Designing a nanobody against the quinol monooxygenase YgiN

An arginine stands out from one helix of the bacterial quinol monooxygenase YgiN, a long, positively charged side chain with acidic residues and small alanines nearby. This is the surface our binder, a nanobody, faces. Every structure and outcome here is computed, so statements about binding are a model's predictions rather than measurements.

Target sequence: MRALFVTVRMKPEYRDQILKGALEDGRGSRNDEPGCLRFDVFQDDKDPNTIYFYEVYRDDDALEAHRAAPHYPAWGNLPAEWFVGQKAVVVRGTMIAPSQAEYR

Starting nanobody: QVQLQESGGGLVQAGGSLRLSCAASGISISKNIMAWYRQTPGKQRERIAIIRSKGKTKYVDSVKGRFTISRDDAKNTMYLQMNSLIPEDTAVYYCNLLDGSLASEDDFWGRGTQVTVSS

Predicted complex (target, then binder):
Amino acid sequence: MRALFVTVRMKPEYRDQILKGALEDGRGSRNDEPGCLRFDVFQDDKDPNTIYFYEVYRDDDALEAHRAAPHYPAWGNLPAEWFVGQKAVVVRGTMIAPSQAEYR
Amino acid sequence: QVQLQESGGGLVQAGGSLRLSCAASGISISKNIMAWYRQTPGKQRERIAIIRSKGKTKYVDSVKGRFTISRDDAKNTMYLQMNSLIPEDTAVYYCNLLDGSLASEDDFWGRGTQVTVSS
């Protein structure tokens, strides 16, 4: 399993538009991608303009399929100018535990 | 330094064809997703075609059957064959590389090439 932890820092004036795109991407991934095992979007407790994604995919092919999905552009097309710094800061890893059979 | 350079745009009559090229340098395309976007003034960029690292392709309905995305990994180049062009295809066309490396999700863009379809 492949895990992604994504930090997103939004300019306040674009927060609602960014959230709309992020939620559409996450909903499409959860509902329409057999290889997407998790897509959580959550907000920082102290900074309402910082959100995080926690994503889990079966393998690298599933992750590539996510980026190729028709719902991905709802996130991928968002202008870089709407964000503070980089559009997204991504940490990737190989899931050590739980095993795929135990993953819920 | 990663660079993407589009070429092959221009003026063409409706019903005509164009072949766009996107040459990459500073990164190999062989393990990465490549896409074509287009943009008309005042609108957001639209992803019209995508090709996966293993060659699988997807298109939006407005270009299906008319446009063909392809890749030549040995030449480090992606192509868009555009047939049966209509005035609504007039746009700036952008090459996009989505880096699938384990370290980052970097996203690279060309400067764009203008396609103008006259009626």

Numbering runs sequentially along each chain, not by an antibody scheme. At the start, target R67 meets binder I33, L98 and E105, and its backbone hydrogen-bonds to binder R47. The nanobody's CDR2 loop lies against target D61, E64 and A68, while CDR3 reaches R92 on a strand. Mutations are always in the binder, and each mutant is built on and compared with the best design so far, the incumbent.

1. What does D99→E, a slightly longer acid in CDR3, do? Prediction: the mutant ranks about the same, and the incumbent stays. Binder D99 only grazes target R67, and E99 makes no lasting contact. The added reach finds no partner, even with a positive charge nearby.

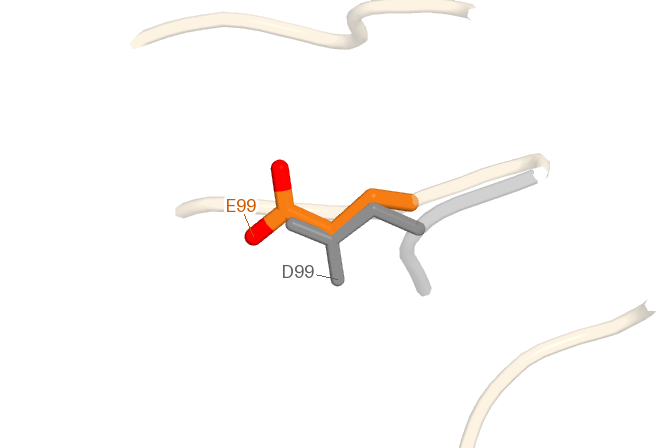
D99→E, with no target residue near enough to draw; close-ups show the old side chain in gray, the new one in orange and target residues in blue. Only one of the repeated predictions is pictured each time, with dashes for its possible hydrogen bonds; the description keeps to bonds found in a majority of the models.

2. How does I50→Y fare in CDR2? Prediction: it ranks far worse and is dropped. Binder I50 rests against target A68, whereas the tyrosine mutant cannot be placed on the target with confidence. An alanine lets its partner come close to the helix, so there may be no room for an aromatic ring.

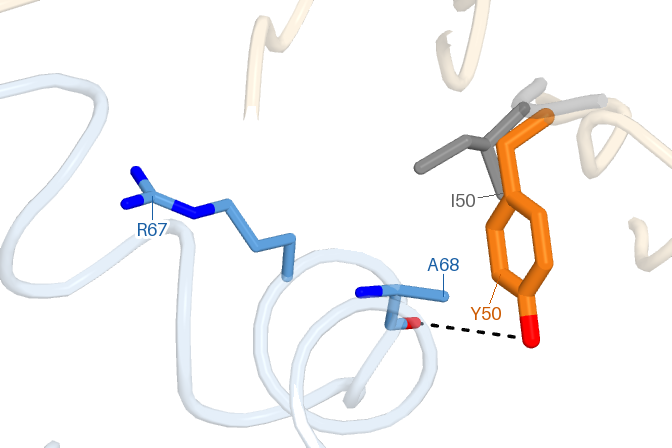
I50→Y beside target R67 and A68.

3. What follows from R52→K + S101→R + S104→G, spanning CDR2 and CDR3? Prediction: predicted affinity is far lower, and the incumbent stands. Binder R52 forms salt bridges with target D61 and E64, S101 hydrogen-bonds through its backbone to target R92, and S104 brushes that same arginine. The mutant has no reliable pose. A new positive charge near R92 could be repelled, but no single mutation can be blamed.

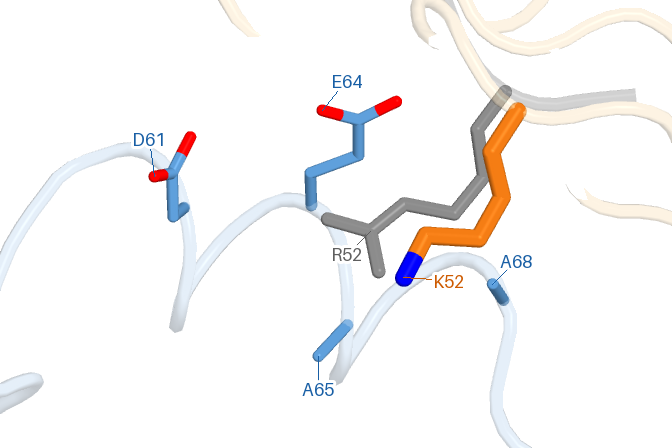
R52→K with target D61, E64, A65 and A68.

4. Where does I33→L + S53→K, in CDR1 and CDR2, leave the design? Prediction: this mutant ranks better and becomes the incumbent. Binder L33 keeps the isoleucine's contacts with target E64 and R67 and also reaches A68. K53 retains the backbone hydrogen bond to E64, trading the serine's side-chain bond for packing. A closer fit and a positive charge near an acid are both plausible reasons.

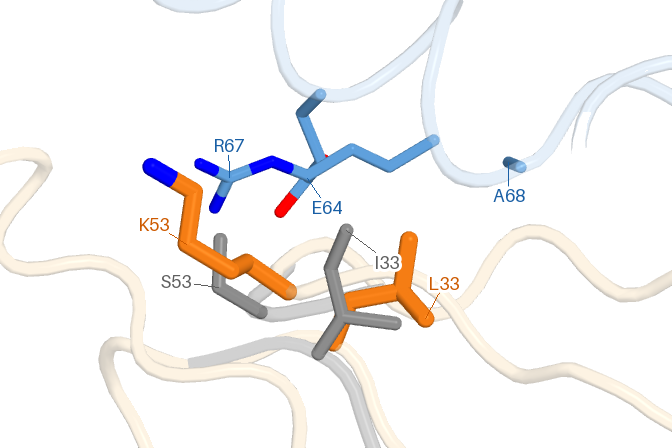
I33→L + S53→K with target E64, R67 and A68.

5. Do the small CDR3 changes G100→A + A103→S matter? Prediction: the ranking is essentially unchanged, so neither is kept. In the incumbent, binder G100 skims target R67 and A103 skims R92. Afterward A100 lightly touches both arginines and S103 lightly touches target V90. One set of glancing contacts replaces another.

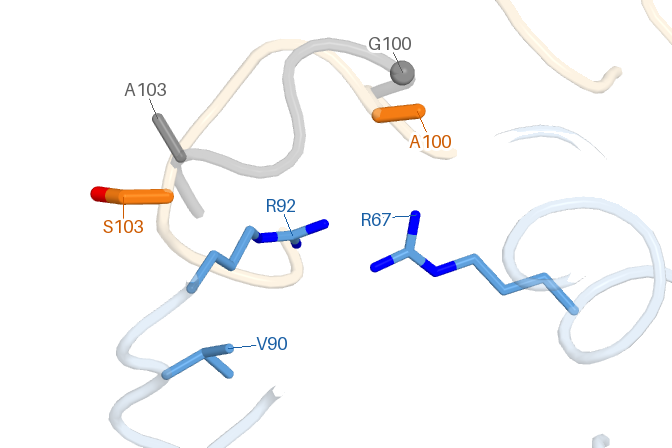
G100→A + A103→S near target R67, V90 and R92.

6. What happens with R52→K + L102→F, in CDR2 and CDR3? Prediction: predicted affinity holds level, and the incumbent remains. Binder K52 still lies against target E64 but lacks the arginine's salt bridges. F102 loses the backbone hydrogen bond that L102 makes to target R92, while framework R45 gains a bond to target N77. Lysine at 52 is therefore tolerable here, despite the lost contacts.

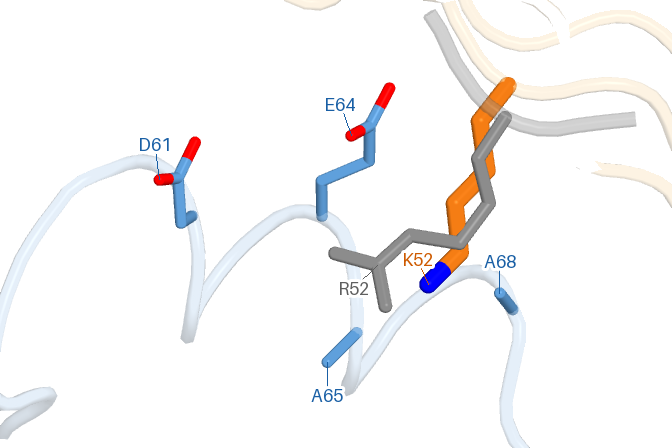
R52→K against target D61, E64, A65 and A68.

7. How does the CDR3 pair L98→I + L102→G compare? Prediction: predicted affinity is higher, and both mutations are carried forward. Binder L98 contacts target R67, while I98 contacts both R67 and Y72. G102 preserves the backbone bond to target R92, which needs no side chain, and binder R45 gains a bond to target N77. The branched isoleucine may fit better, or glycine may let the loop settle.

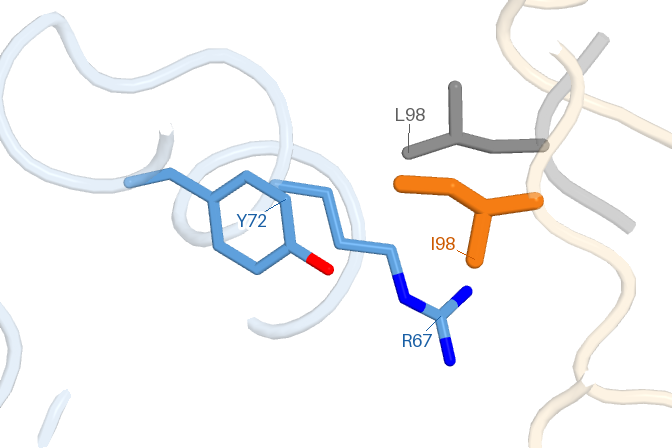
L98→I with target R67 and Y72.

8. What is the effect of L33→F + D106→L + D107→L, in CDR1 and CDR3? Prediction: the mutant ranks far worse and is discarded. Binder L33 sits against target E64, R67 and A68, D107 forms a salt bridge with target K87, and D106 has no regular partner. With the mutations, no dependable pose emerges. The ring may crowd the helix, or losing the acids may cost attraction to nearby basic residues.

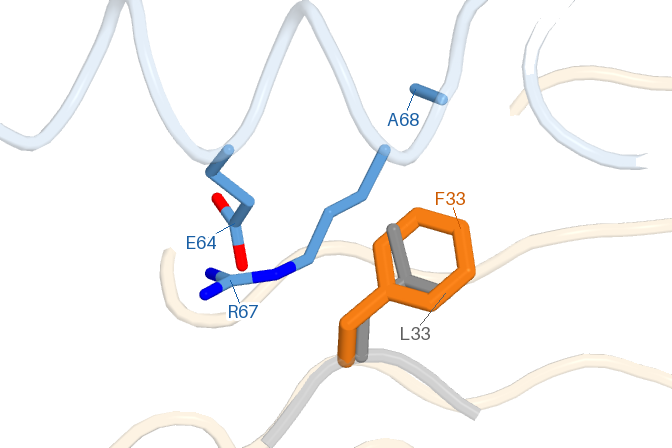
L33→F beside target E64, R67 and A68.

9. What about tyrosines in both CDR2 and CDR3, R52→Y + G100→Y? Prediction: predicted affinity is lower, so the incumbent holds. Binder Y52 still lies against target E64 and A68 but gives up the salt bridges to D61 and E64. Y100 keeps the glycine's backbone bond to target R92 and adds contact with R67. This mutant alone cannot say which tyrosine is responsible.

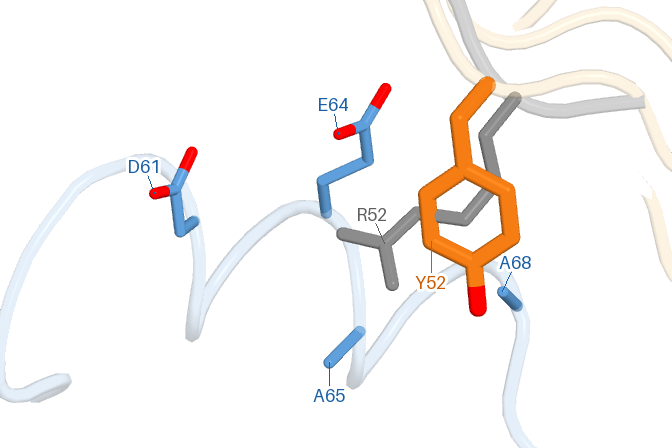
R52→Y with target D61, E64, A65 and A68.

10. What does S104→D do in CDR3? Prediction: it ranks worse and is not adopted. Binder S104 lightly brushes target Q86, A88, V90 and R92. D104 makes a hydrogen bond to Q86, but elsewhere binder R45 loses its bond to target N77. In this pose, a charge so near nonpolar side chains may cost more than the new bond returns.

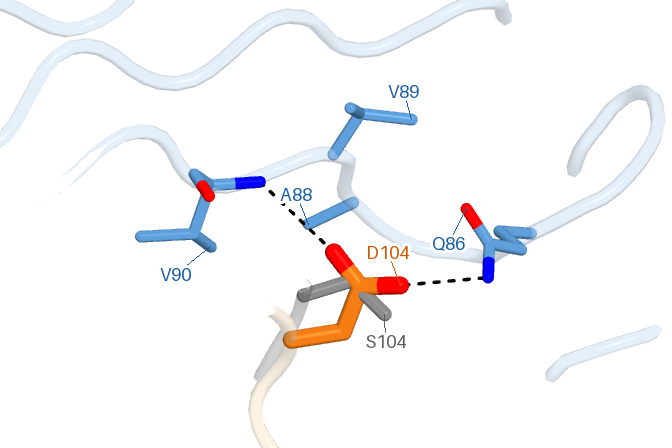
S104→D near target Q86, A88, V89 and V90.

11. How does R52→Y behave alone? Prediction: the mutant ranks level with the incumbent, which stays. Y52 again trades salt bridges for simple contact with target E64 and A68. Binder D107 gains a hydrogen bond to target Y72, while L33 and E105 lose their hold on target R67. The decline in mutant 9 thus points to G100→Y, alone or in combination with Y52.

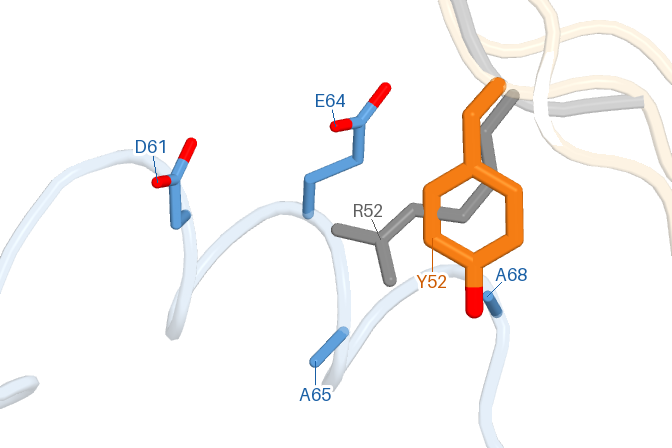
R52→Y as a single mutation, with target D61, E64, A65 and A68.

12. Does a larger hydrophobic residue in CDR3, A103→I, change anything? Prediction: there is no appreciable shift in predicted affinity, and the mutation is left behind. Binder A103 grazes target V90 and R92, whereas I103 forms a backbone-to-backbone hydrogen bond with V90. A new bond need not be a net gain, perhaps because those groups would otherwise bond to water.

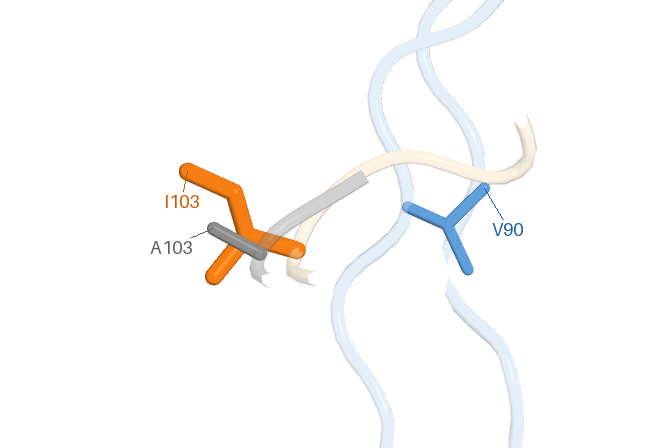
A103→I beside target V90.

13. What comes of R52→Q + S104→I + E105→Y, across CDR2 and CDR3? Prediction: this combination ranks worse and is set aside. Binder Q52 hydrogen-bonds to target E64 but cannot form salt bridges. I104, like the serine, makes only faint contact, and Y105 merely brushes target A88 where E105 paired with R67. Losing charge pairs in both loops at once may explain the drop.

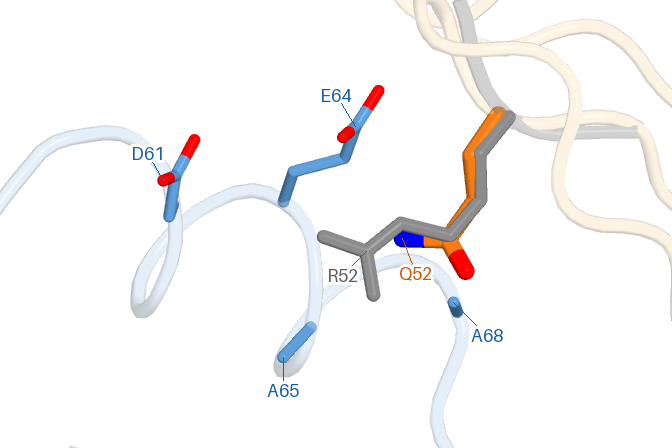
R52→Q with target D61, E64, A65 and A68.

14. How does K58→N + G100→L + E105→K, also in CDR2 and CDR3, perform? Prediction: predicted affinity is higher, making this the new incumbent. The pose shifts. Binder N58 hydrogen-bonds to the backbone of target A68, which K58 hardly reached. L100 exchanges the glycine's backbone bond to target R92 for nonpolar contact with L63, E64 and R67. K105 has no stable partner, but binder D106 takes over the salt bridge to R67. Binder K53 now pairs with E64 and Q44 meets target P79, while L33 loses R67 and A68, and R45 loses N77. The gain belongs to the whole rearrangement.

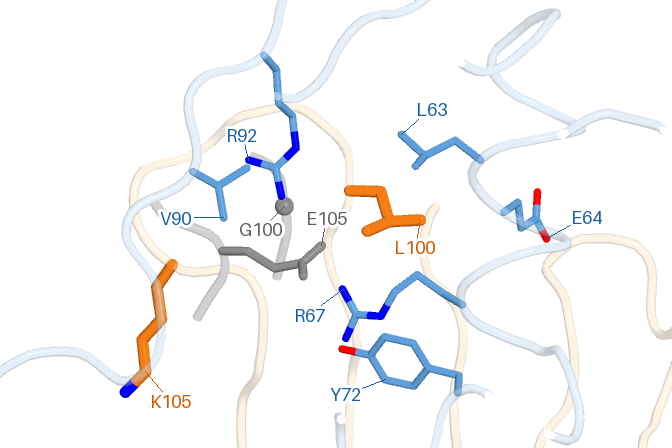
G100→L + E105→K with target L63, E64, R67, Y72, V90 and R92.

15. What does S104→D do on this background? Prediction: the mutant ranks better and takes over as incumbent. Neither serine nor aspartate at binder 104 has a persistent target contact, so direct contacts do not explain the result. Since the same mutation ranks worse in mutant 10, its effect appears to depend on the pose and on neighboring residues.

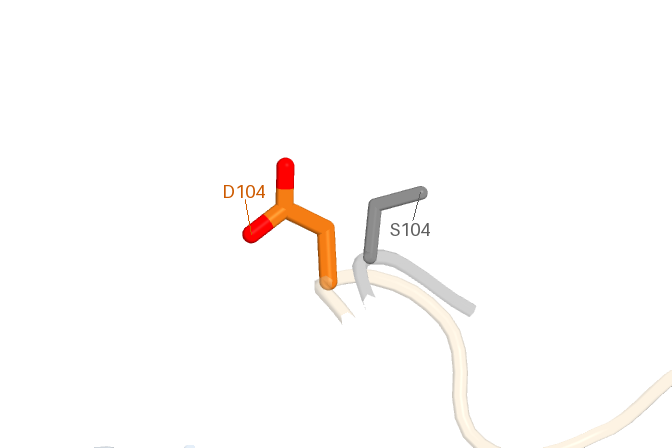
S104→D, with no target residue close enough to be shown.

16. What happens when CDR3 takes I98→V + L100→E + D107→Y? Prediction: predicted affinity is much lower, and the incumbent is retained. Binder V98 loses the isoleucine's contact with target R67. E100 forms a salt bridge with R67 but abandons target L63 and E64. Y107 only skims target Y72, whereas D107 pairs with R67 in the incumbent. Binder L33 regains R67, but D106 loses target R92 and R47 loses target N77. The new salt bridge apparently cannot offset these losses.

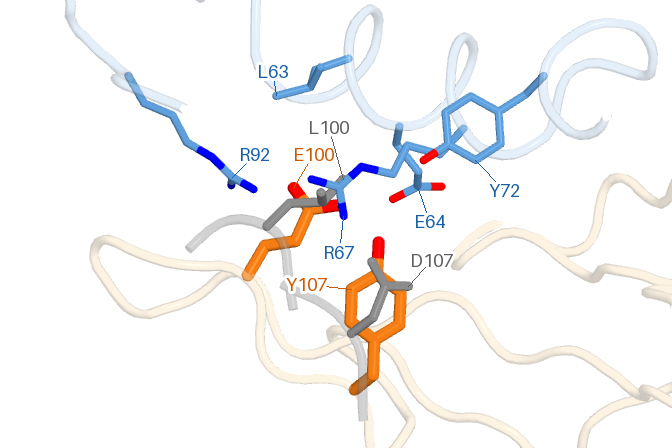
L100→E + D107→Y with target L63, E64, R67, Y72 and R92.

17. Where does N58→G + D107→N, in CDR2 and CDR3, rank? Prediction: far worse than the incumbent, which stays. Binder G58 cannot make the side-chain bond to the backbone of target A68, and neutral N107 loses the salt bridge to target R67. Although L33 regains R67, binder I98 loses it, L100 slips off target L63, and R47 loses target N77. These polar contacts may help hold the surrounding packing in place.

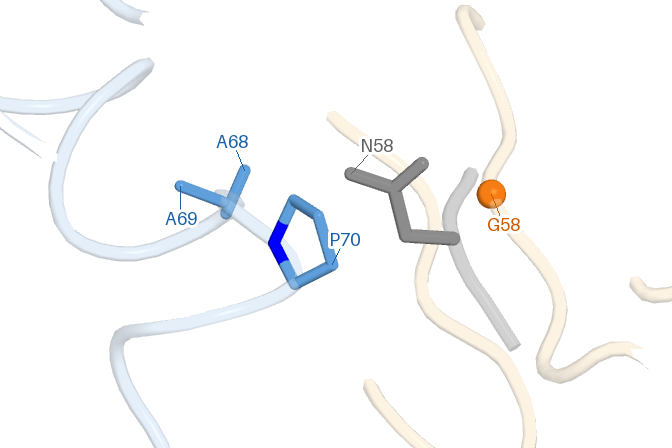
N58→G near target A68, A69 and P70.

The best design overall is mutant 15, carrying I33→L + S53→K + K58→N + L98→I + G100→L + L102→G + S104→D + E105→K. It ranks far better than the start, and its predicted interface is confident.

Final nanobody: QVQLQESGGGLVQAGGSLRLSCAASGISISKNLMAWYRQTPGKQRERIAIIRKKGKTNYVDSVKGRFTISRDDAKNTMYLQMNSLIPEDTAVYYCNLIDLSGADKDDFWGRGTQVTVSS

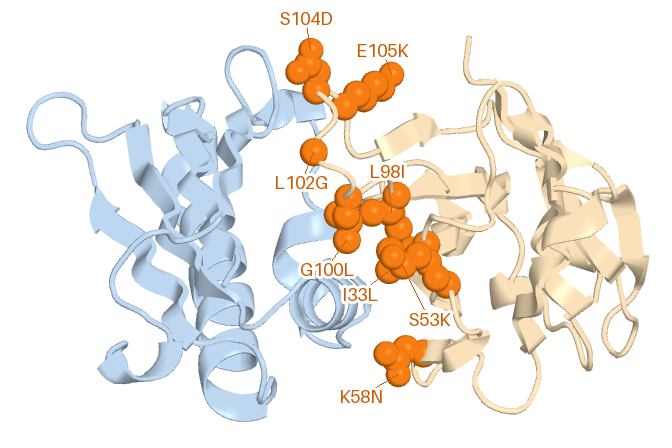
The final complex, with the target in pale blue, the binder in pale orange and side chains that differ from the start as orange spheres.

The predictions favor a binder that surrounds target R67 with both aliphatic and acidic side chains. Binder I98 and L100 lie against it, L100 also reaching L63, while D107 pairs with its charge and D106 with target R92. Every mutant that removes the acid at 107 ranks far worse, though always alongside other mutations.

Around target D61 and E64, the favored design offers positive charge from R52 and K53, with L33 resting against E64. Position 52 has some latitude, since lysine and tyrosine each appear without a loss in rank. Near target A68, the predictions favor a compact hydrophobic residue at 50 and hydrogen-bond donors for the target's backbone, supplied by N58 and framework R47. Aspartate at 104 is favored only in the later pose.

The clearest thing to avoid is tyrosine at 50. Aromatic rings at 33 and 100 are also suspect, as is trading the aliphatic contacts at 98 and 100 for a new salt bridge, although that evidence comes from combined mutations.